Q: What is the target, and where does the binder sit on it?

A: It is alkaline shock protein 23, from the Terrabacteria group. The site combines a strand, a helix and their neighbouring loops. Every structure and outcome discussed here is computed rather than measured.

Q: The target sequence is: MEENNIIDDYGSVKISEEVVAIIAGIAATDVPGVAGMSGGIAGGIAEILGRKNLSKGVKVEVGEKEAAIDLYIIVEYGARIPEVAWDIQDKVKSTVQEMTGLNVVEVNIHIQGVNFDKEIKKDSETK

The starting minibinder, of 63 residues, is: PSNEEIFLYFLAFSREYAIRTERIQESDDTVRYIFRLANGNWATLRGTWEGDEFRYELIFHNR

Folding the sequences together gives this model.
Amino acid sequence: MEENNIIDDYGSVKISEEVVAIIAGIAATDVPGVAGMSGGIAGGIAEILGRKNLSKGVKVEVGEKEAAIDLYIIVEYGARIPEVAWDIQDKVKSTVQEMTGLNVVEVNIHIQGVNFDKEIKKDSETK
Amino acid sequence: PSNEEIFLYFLAFSREYAIRTERIQESDDTVRYIFRLANGNWATLRGTWEGDEFRYELIFHNR
């Protein structure tokens, strides 16, 4: 049972990378201080340019038994950015390893910007 | 806020958490800060002037 799966699954690697990216994105956005993924919430630049890519804000490279994950994040204004980055790294690593069995060897957090619209909850209309 | 203000915001928060901060002048218009953080984590913050435009890049690594 062990031998045949290793030899034949290059197509499965692409599906697995897409699943890993989705898991990582969900785990990252669950972390307090994360405003969103770059280009993920409001439709990213990829959508404007007509690309249909499910890896918005997440880039994954899967080796034989390992994964390296790059996340492109917008943080909330006032968030303690190093703590948020640490929490993302920990949450993403643990969640991906638990759900996929891959060994996540690095999680790099690219801080793309800051959301300054924190707590805009007005009773009146916004425009 | 301007890109310069965002860079300084990133610098202030990252330096507050750093065990050690290194500053590398890469050219007349480019500086890079390297922050050693807890648990072998580290971050890099780069600022670059391209003419009148300032650009920044902040990346957190876990190693």

How do they meet?

A: The binder's fourth strand pairs with the target's strand at Ile109 and Ile111, while its first helix lies over target Ile81 and Pro82. Each mutant is compared with the parent, meaning the best design so far.

Q: Would N41T+I59V be preferred over the starting design for engaging the target?

A: Yes, it is predicted to bind far better, and it becomes the parent. On the binder's third strand, Asn41 hydrogen-bonds to target Gln89, whereas Thr41 only grazes target Trp86. On the fourth strand, Val59 rests against target His110 as isoleucine does. Binder Phe13 also gains contact with target Ile81. Threonine and valine both suit strands, but the contacts do not explain so large a gain, and this mutant cannot separate the substitutions.

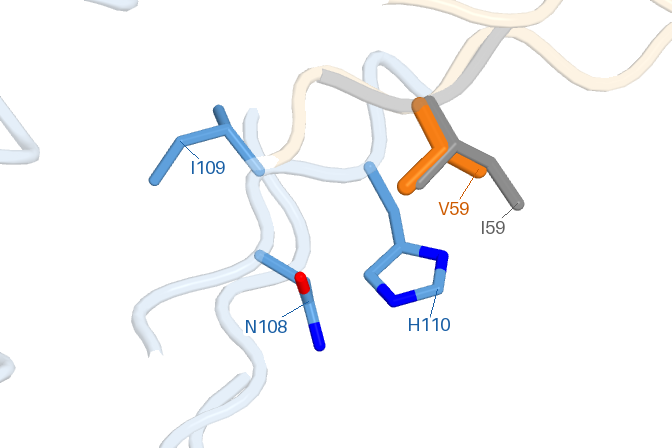
I59V near target Asn108, Ile109 and His110, with the old side chain gray, the new one orange and target residues blue. Dashes in these pictures mark polar contacts in a single prediction; the description keeps to bonds found in a majority of the models.

Q: How does F13Q affect recognition of the target?

A: Predicted recognition improves, and Gln13 is carried forward. In the binder's first helix, Phe13 lies against target Arg80, Ile81 and Pro82. Glutamine still touches Ile81 and adds hydrogen bonds to the backbone of target Ala79 and Ile81. Its amide probably satisfies polar groups that a phenyl ring can only cover.

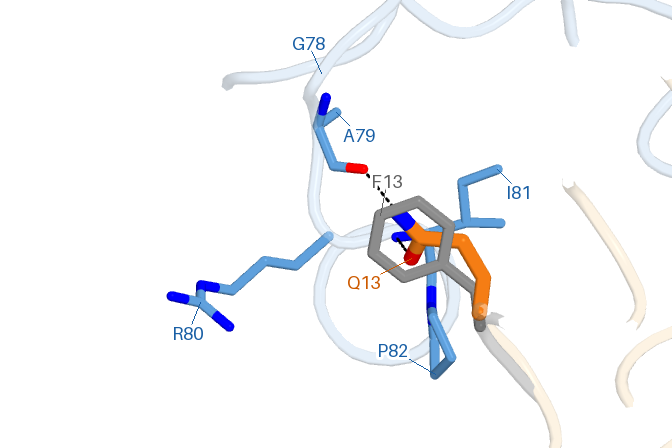
F13Q beside the target stretch from Gly78 to Pro82.

Q: Should I expect F60M to leave binding intact, or change it?

A: Expect a change for the worse, so the parent stays. Phe60, on the binder's pairing strand, nestles among target Ile81, Pro82, Ala85 and Ile111. Methionine keeps the backbone hydrogen bonds to target Gln89 and Ile109 and leans on Ile109, but loses Ile81 and Ile111. A flexible chain seems to fill this hydrophobic patch less well than a broad ring.

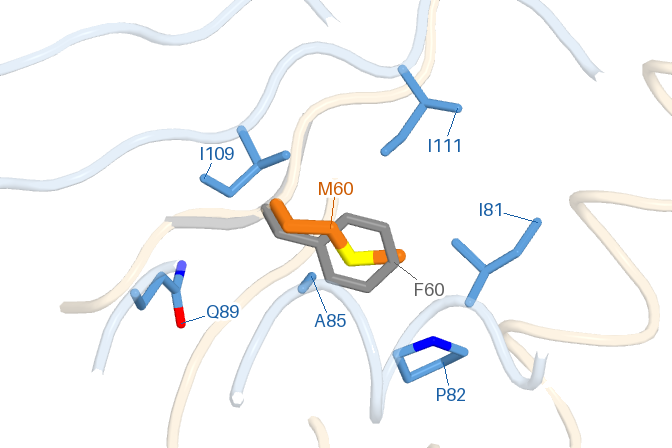
F60M among target Ile81, Pro82, Ala85, Ile109 and Ile111.

Q: How is the thermodynamic favourability of binding affected by F60M+R63K?

A: It drops sharply in the prediction, and neither substitution is kept. Binder Met60 reaches target Ile81 this time but still misses Ile111. At the binder's tail, Lys63 touches target Glu106 without the salt bridge that arginine makes. The drop exceeds that of F60M alone, suggesting lysine adds a cost here, though not necessarily through the lost bridge.

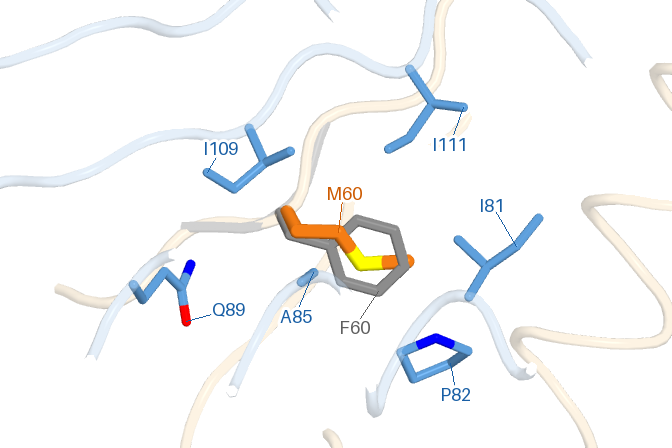
F60M with target Ile81, Ala85, Gln89, Ile109 and Ile111.

Q: Would F10W+Y17W be preferred over the parent?

A: No, the parent is predicted to bind far better. Both positions are in the binder's first helix. Trp10 keeps phenylalanine's contacts with target Ile81, Ile111 and Val114 and adds Val75. Trp17 touches target Ile81 and Pro82, giving up tyrosine's contacts with Arg80 and Trp86 and its hydrogen bond to Glu83. Binder Tyr9 and Gln13 stop packing against Ile81, so the bulkier rings may unseat the helix, though neither can be blamed alone.

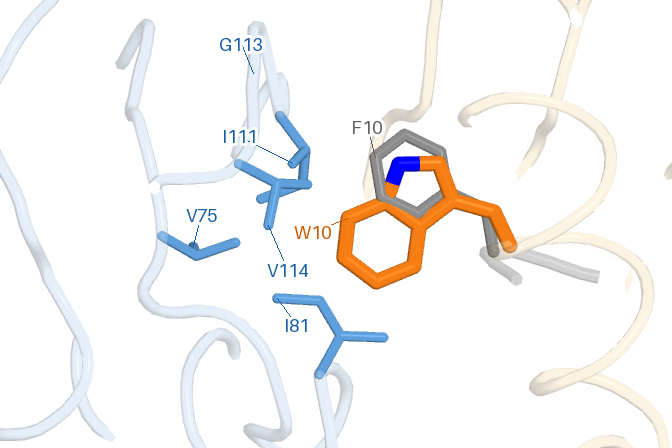
F10W among target Val75, Ile81, Ile111 and Val114.

Q: Can you help me understand the effect of L37Y on recognition?

A: Recognition is predicted to improve, making this the new parent. On the binder's second strand, both leucine and tyrosine lie against target Trp86. Binder Thr41 now settles against that ring too, while binder Asn39 leaves it and binder Glu16 loses its salt bridge to target Arg80. An aromatic neighbour may fit the tryptophan well enough to outweigh those losses.

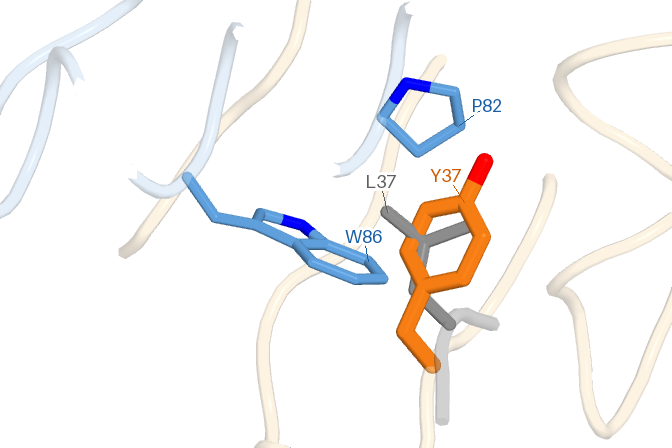
L37Y beside target Pro82 and Trp86.

Q: Does Y9F+F60I leave binding intact, or change it?

A: It changes predicted binding greatly for the worse, and the parent stands. Binder Tyr9 touches target Tyr77, Ile81 and Val114 and hydrogen-bonds to the Gly78 backbone; Phe9, lacking the hydroxyl, holds no lasting contact. Binder Ile60 keeps the strand pairing but loses target Ile81, Pro82 and the bond to Gln89. Binder His61 also loses its bond to target Asn108. Either substitution, or both, could be responsible.

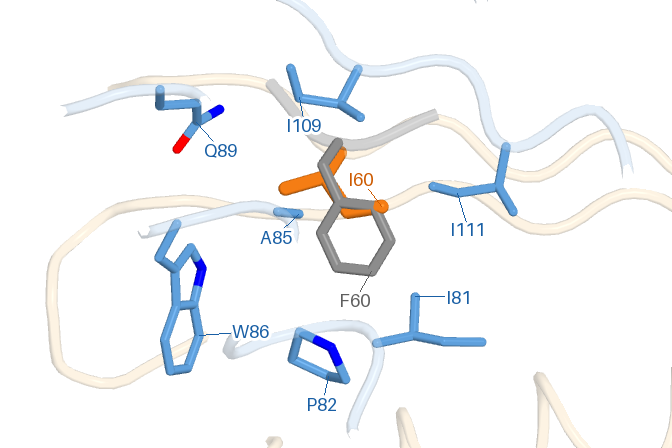
F60I among target Ile81, Pro82, Ala85, Gln89 and Ile111.

Q: What does V59Y do to the favourability of binding?

A: The computed favourability goes down, so valine stays. Either side chain rests on target His110, and the contacts do not explain the loss. A large ring may simply fit this strand position less comfortably.

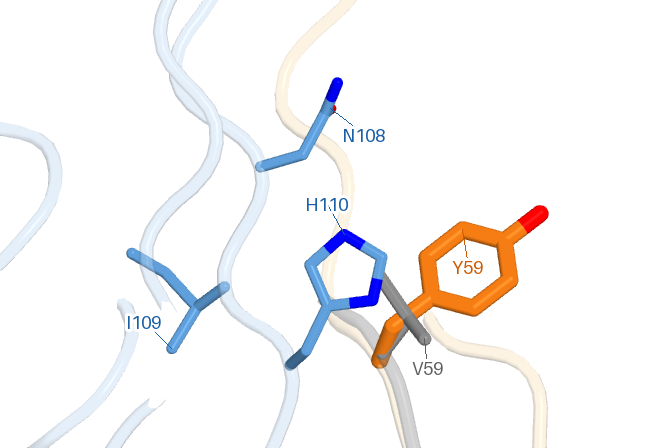
V59Y near target Asn108, Ile109 and His110.

Q: Would F10W+V59M engage the target better than the parent?

A: No, the modelled binding is far worse. Binder Met59 retains the contact with target His110. Binder Trp10 gains target Val75 but loses Ile111 and Gly113, while binder Tyr9 stops packing against target Tyr77, Ile81 and Val114. The salt bridge from binder Glu16 to target Arg80 returns without rescuing the design. Both Trp10 mutants disturb Tyr9, which suggests crowding, although neither isolates the tryptophan.

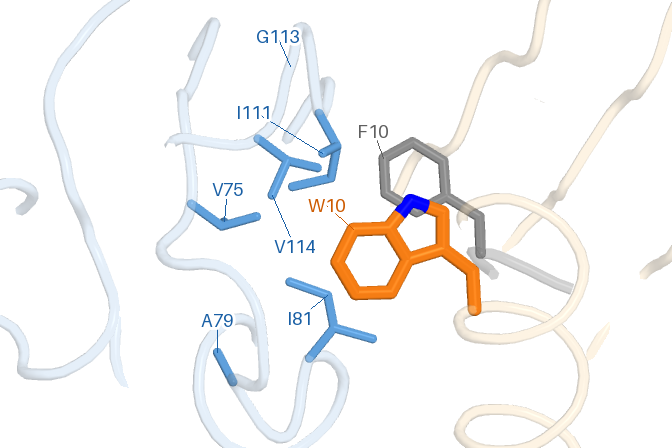
F10W with target Val75, Ile81, Ile111, Gly113 and Val114.

Q: What is the effect of V59I on recognition?

A: Predicted recognition looks essentially the same, and the parent keeps valine. Both branched side chains lie against target His110. Since restoring isoleucine makes little difference, N41T probably accounts for the earlier gain from N41T+I59V, though the background has since changed.

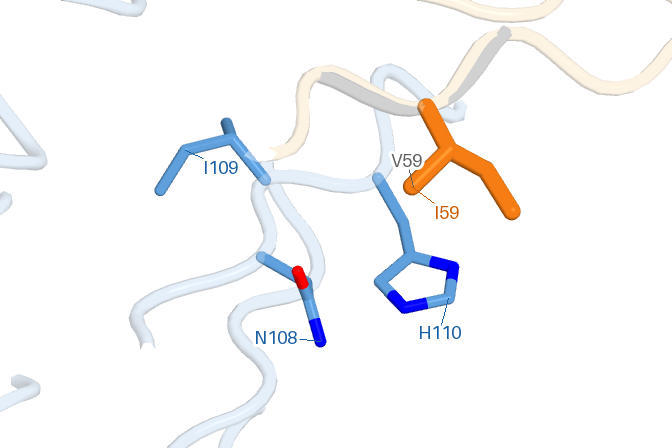
V59I near target Asn108, Ile109 and His110.

Q: Should I expect F10L to preserve binding or alter it?

A: Expect it to stay intact, with no gain to carry forward. Binder Phe10 sits against target Ile81, Ile111, Gly113 and Val114, whereas leucine only brushes the isoleucines and valine. A smaller hydrophobic residue apparently suffices, despite the lighter contact.

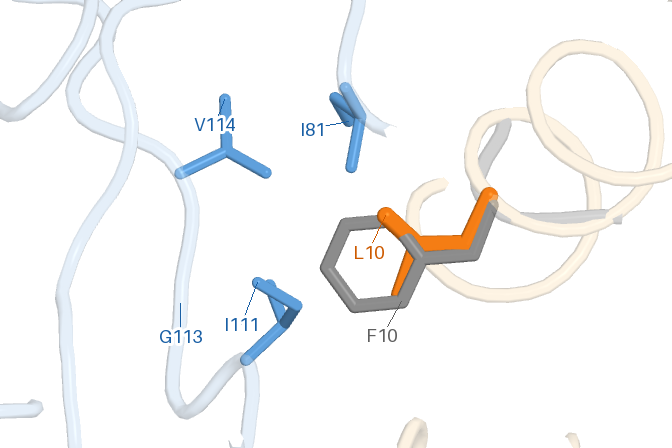
F10L among target Ile81, Ile111, Gly113 and Val114.

Q: How does the favourability of binding respond to R63D?

A: It is essentially unaffected in the prediction, and Arg63 stays. In this parent, the arginine touches target Glu106 and hydrogen-bonds to the backbone of target Val105. Aspartate loses that bond and puts a negative charge near Glu106. The chain end may be mobile and solvated enough to soften the repulsion, which argues against an essential salt bridge here.

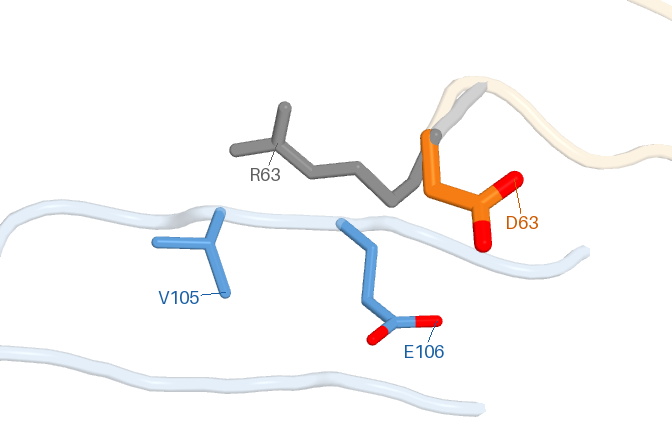
R63D beside target Val105 and Glu106.

Q: Would F10D be preferred over the parent?

A: No, the parent is predicted to bind far better. Of the binder phenylalanine's contacts with target Ile81, Ile111, Gly113 and Val114, aspartate retains only a faint touch on Ile81. Leucine is tolerated with light contact, so the likely problem is a short, charged group facing a hydrophobic surface.

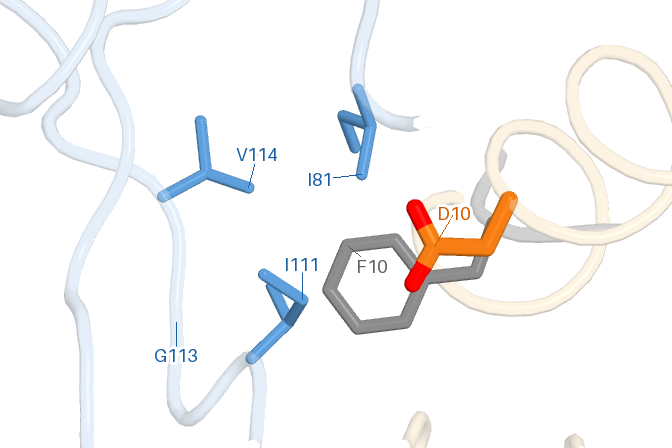
F10D among target Ile81, Ile111, Gly113 and Val114.

Q: I wonder how Q13N affects recognition.

A: It looks much the same in the prediction, so Gln13 remains. Asparagine makes the same hydrogen bonds to the backbone of target Ala79 and Ile81. Binder Tyr9 loses contact with Ile81, while binder Tyr37 gains target Pro82. The amide seems to matter more than the length of its stalk.

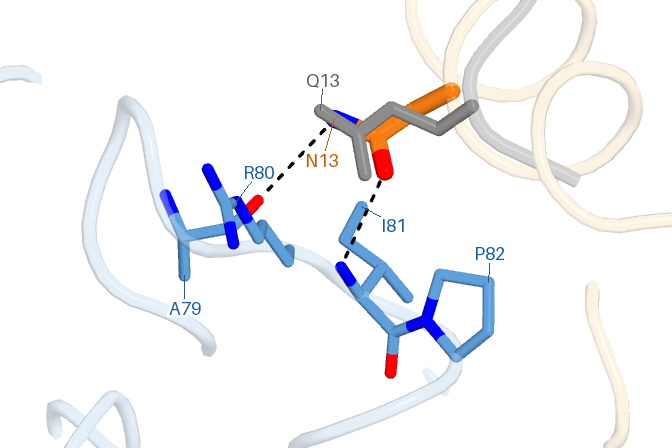
Q13N beside target Ala79, Arg80, Ile81 and Pro82.

Q: Would Y17K change binding or leave it intact?

A: It is expected to leave it intact, and the parent is unchanged. Binder Tyr17 spans target Arg80, Pro82, Glu83 and Trp86, hydrogen-bonding to Glu83. Lysine covers less and sits near the like-charged Arg80, but forms a salt bridge with Glu83, while binder Tyr37 picks up Pro82. These changes plausibly cancel.

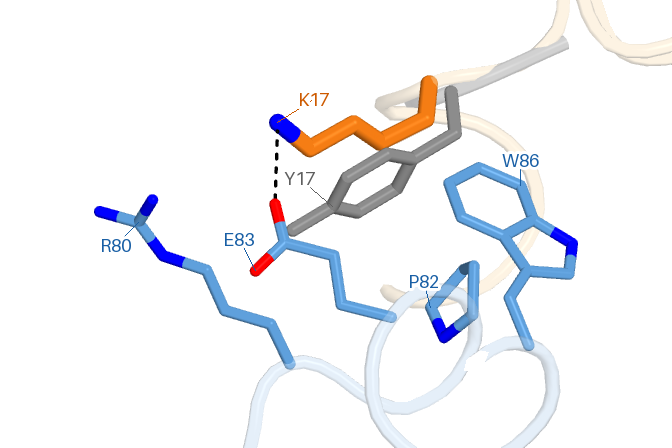
Y17K with target Arg80, Pro82, Glu83 and Trp86.

Q: How is the favourability of binding affected by L58H?

A: The computed favourability is about the same, and Leu58 stays. On the binder's fourth strand, both residues touch target Ile111 and pair with it backbone to backbone. That hydrogen bond uses no side-chain atoms, which may explain the tolerance, even though binder Phe10 loses contact with target Gly113.

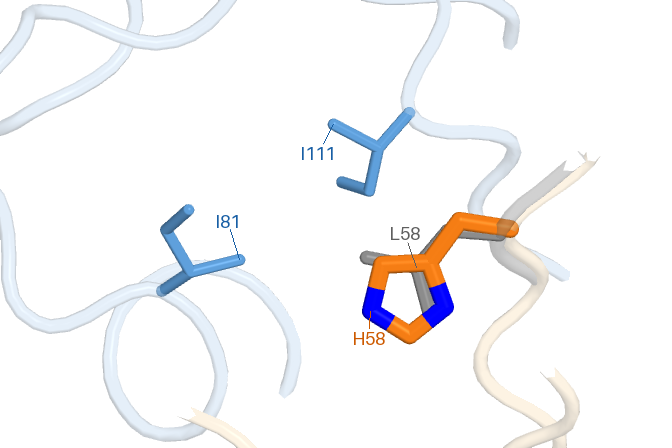
L58H beside target Ile81 and Ile111.

Q: Would Y17R be preferred over the parent for engaging the target?

A: No; neither is predicted to bind better, so Tyr17 stays. Arginine keeps contact with target Trp86, loses Arg80 and Pro82, and replaces the hydrogen bond to Glu83 with a salt bridge. Tyrosine, lysine and arginine all engage Glu83, while tryptophan in its double mutant does not, so that pairing may be what counts.

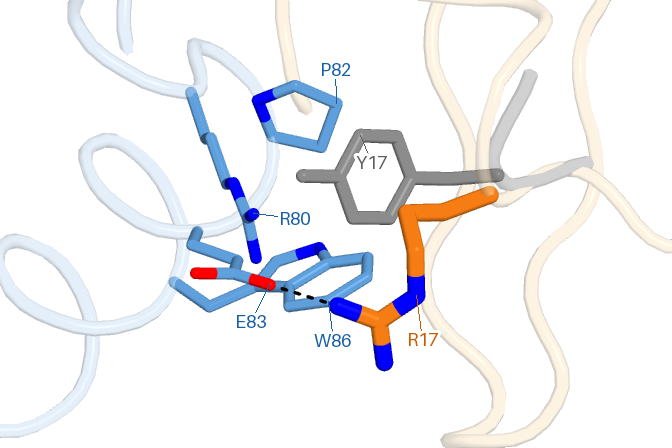
Y17R with target Arg80, Pro82, Glu83 and Trp86.

Q: Which design comes out best overall?

A: The one carrying F13Q+L37Y+N41T+I59V. It is predicted to bind far better than the start, with a confidently modelled interface. Its sequence is: PSNEEIFLYFLAQSREYAIRTERIQESDDTVRYIFRYANGTWATLRGTWEGDEFRYELVFHNR

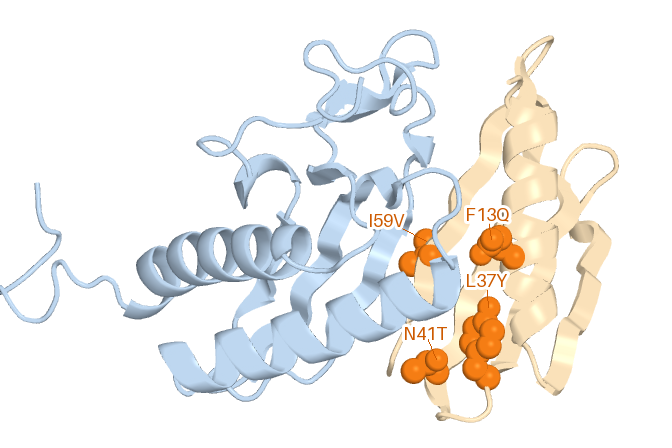
The final complex, with the target pale blue, the binder pale orange and side chains that differ from the start as orange spheres.

Q: What does this target want from a binder?

A: The predictions favour a strand that pairs with target Ile109 and Ile111 through binder positions 60 and 58. Position 60 does best with phenylalanine filling the hydrophobic patch, and 59 with valine or isoleucine. Around target Trp86, they favour binder Tyr37 and probably Thr41, which hydrogen-bonds to that tryptophan in the final model.

On the binder's helix, they favour an amide at 13 for the target backbone, phenylalanine or leucine at 10, and a partner for target Glu83 at 17. Tyr9 looks worth keeping, although no mutant isolates it. Elsewhere, binder position 58 tolerates histidine and 63 tolerates aspartate.

The predictions disfavour aspartate at 10, tyrosine at 59 and methionine at 60, especially alongside Lys63. Tryptophan at 10 or 17 and isoleucine at 60 are also suspect, though that evidence comes only from double mutants.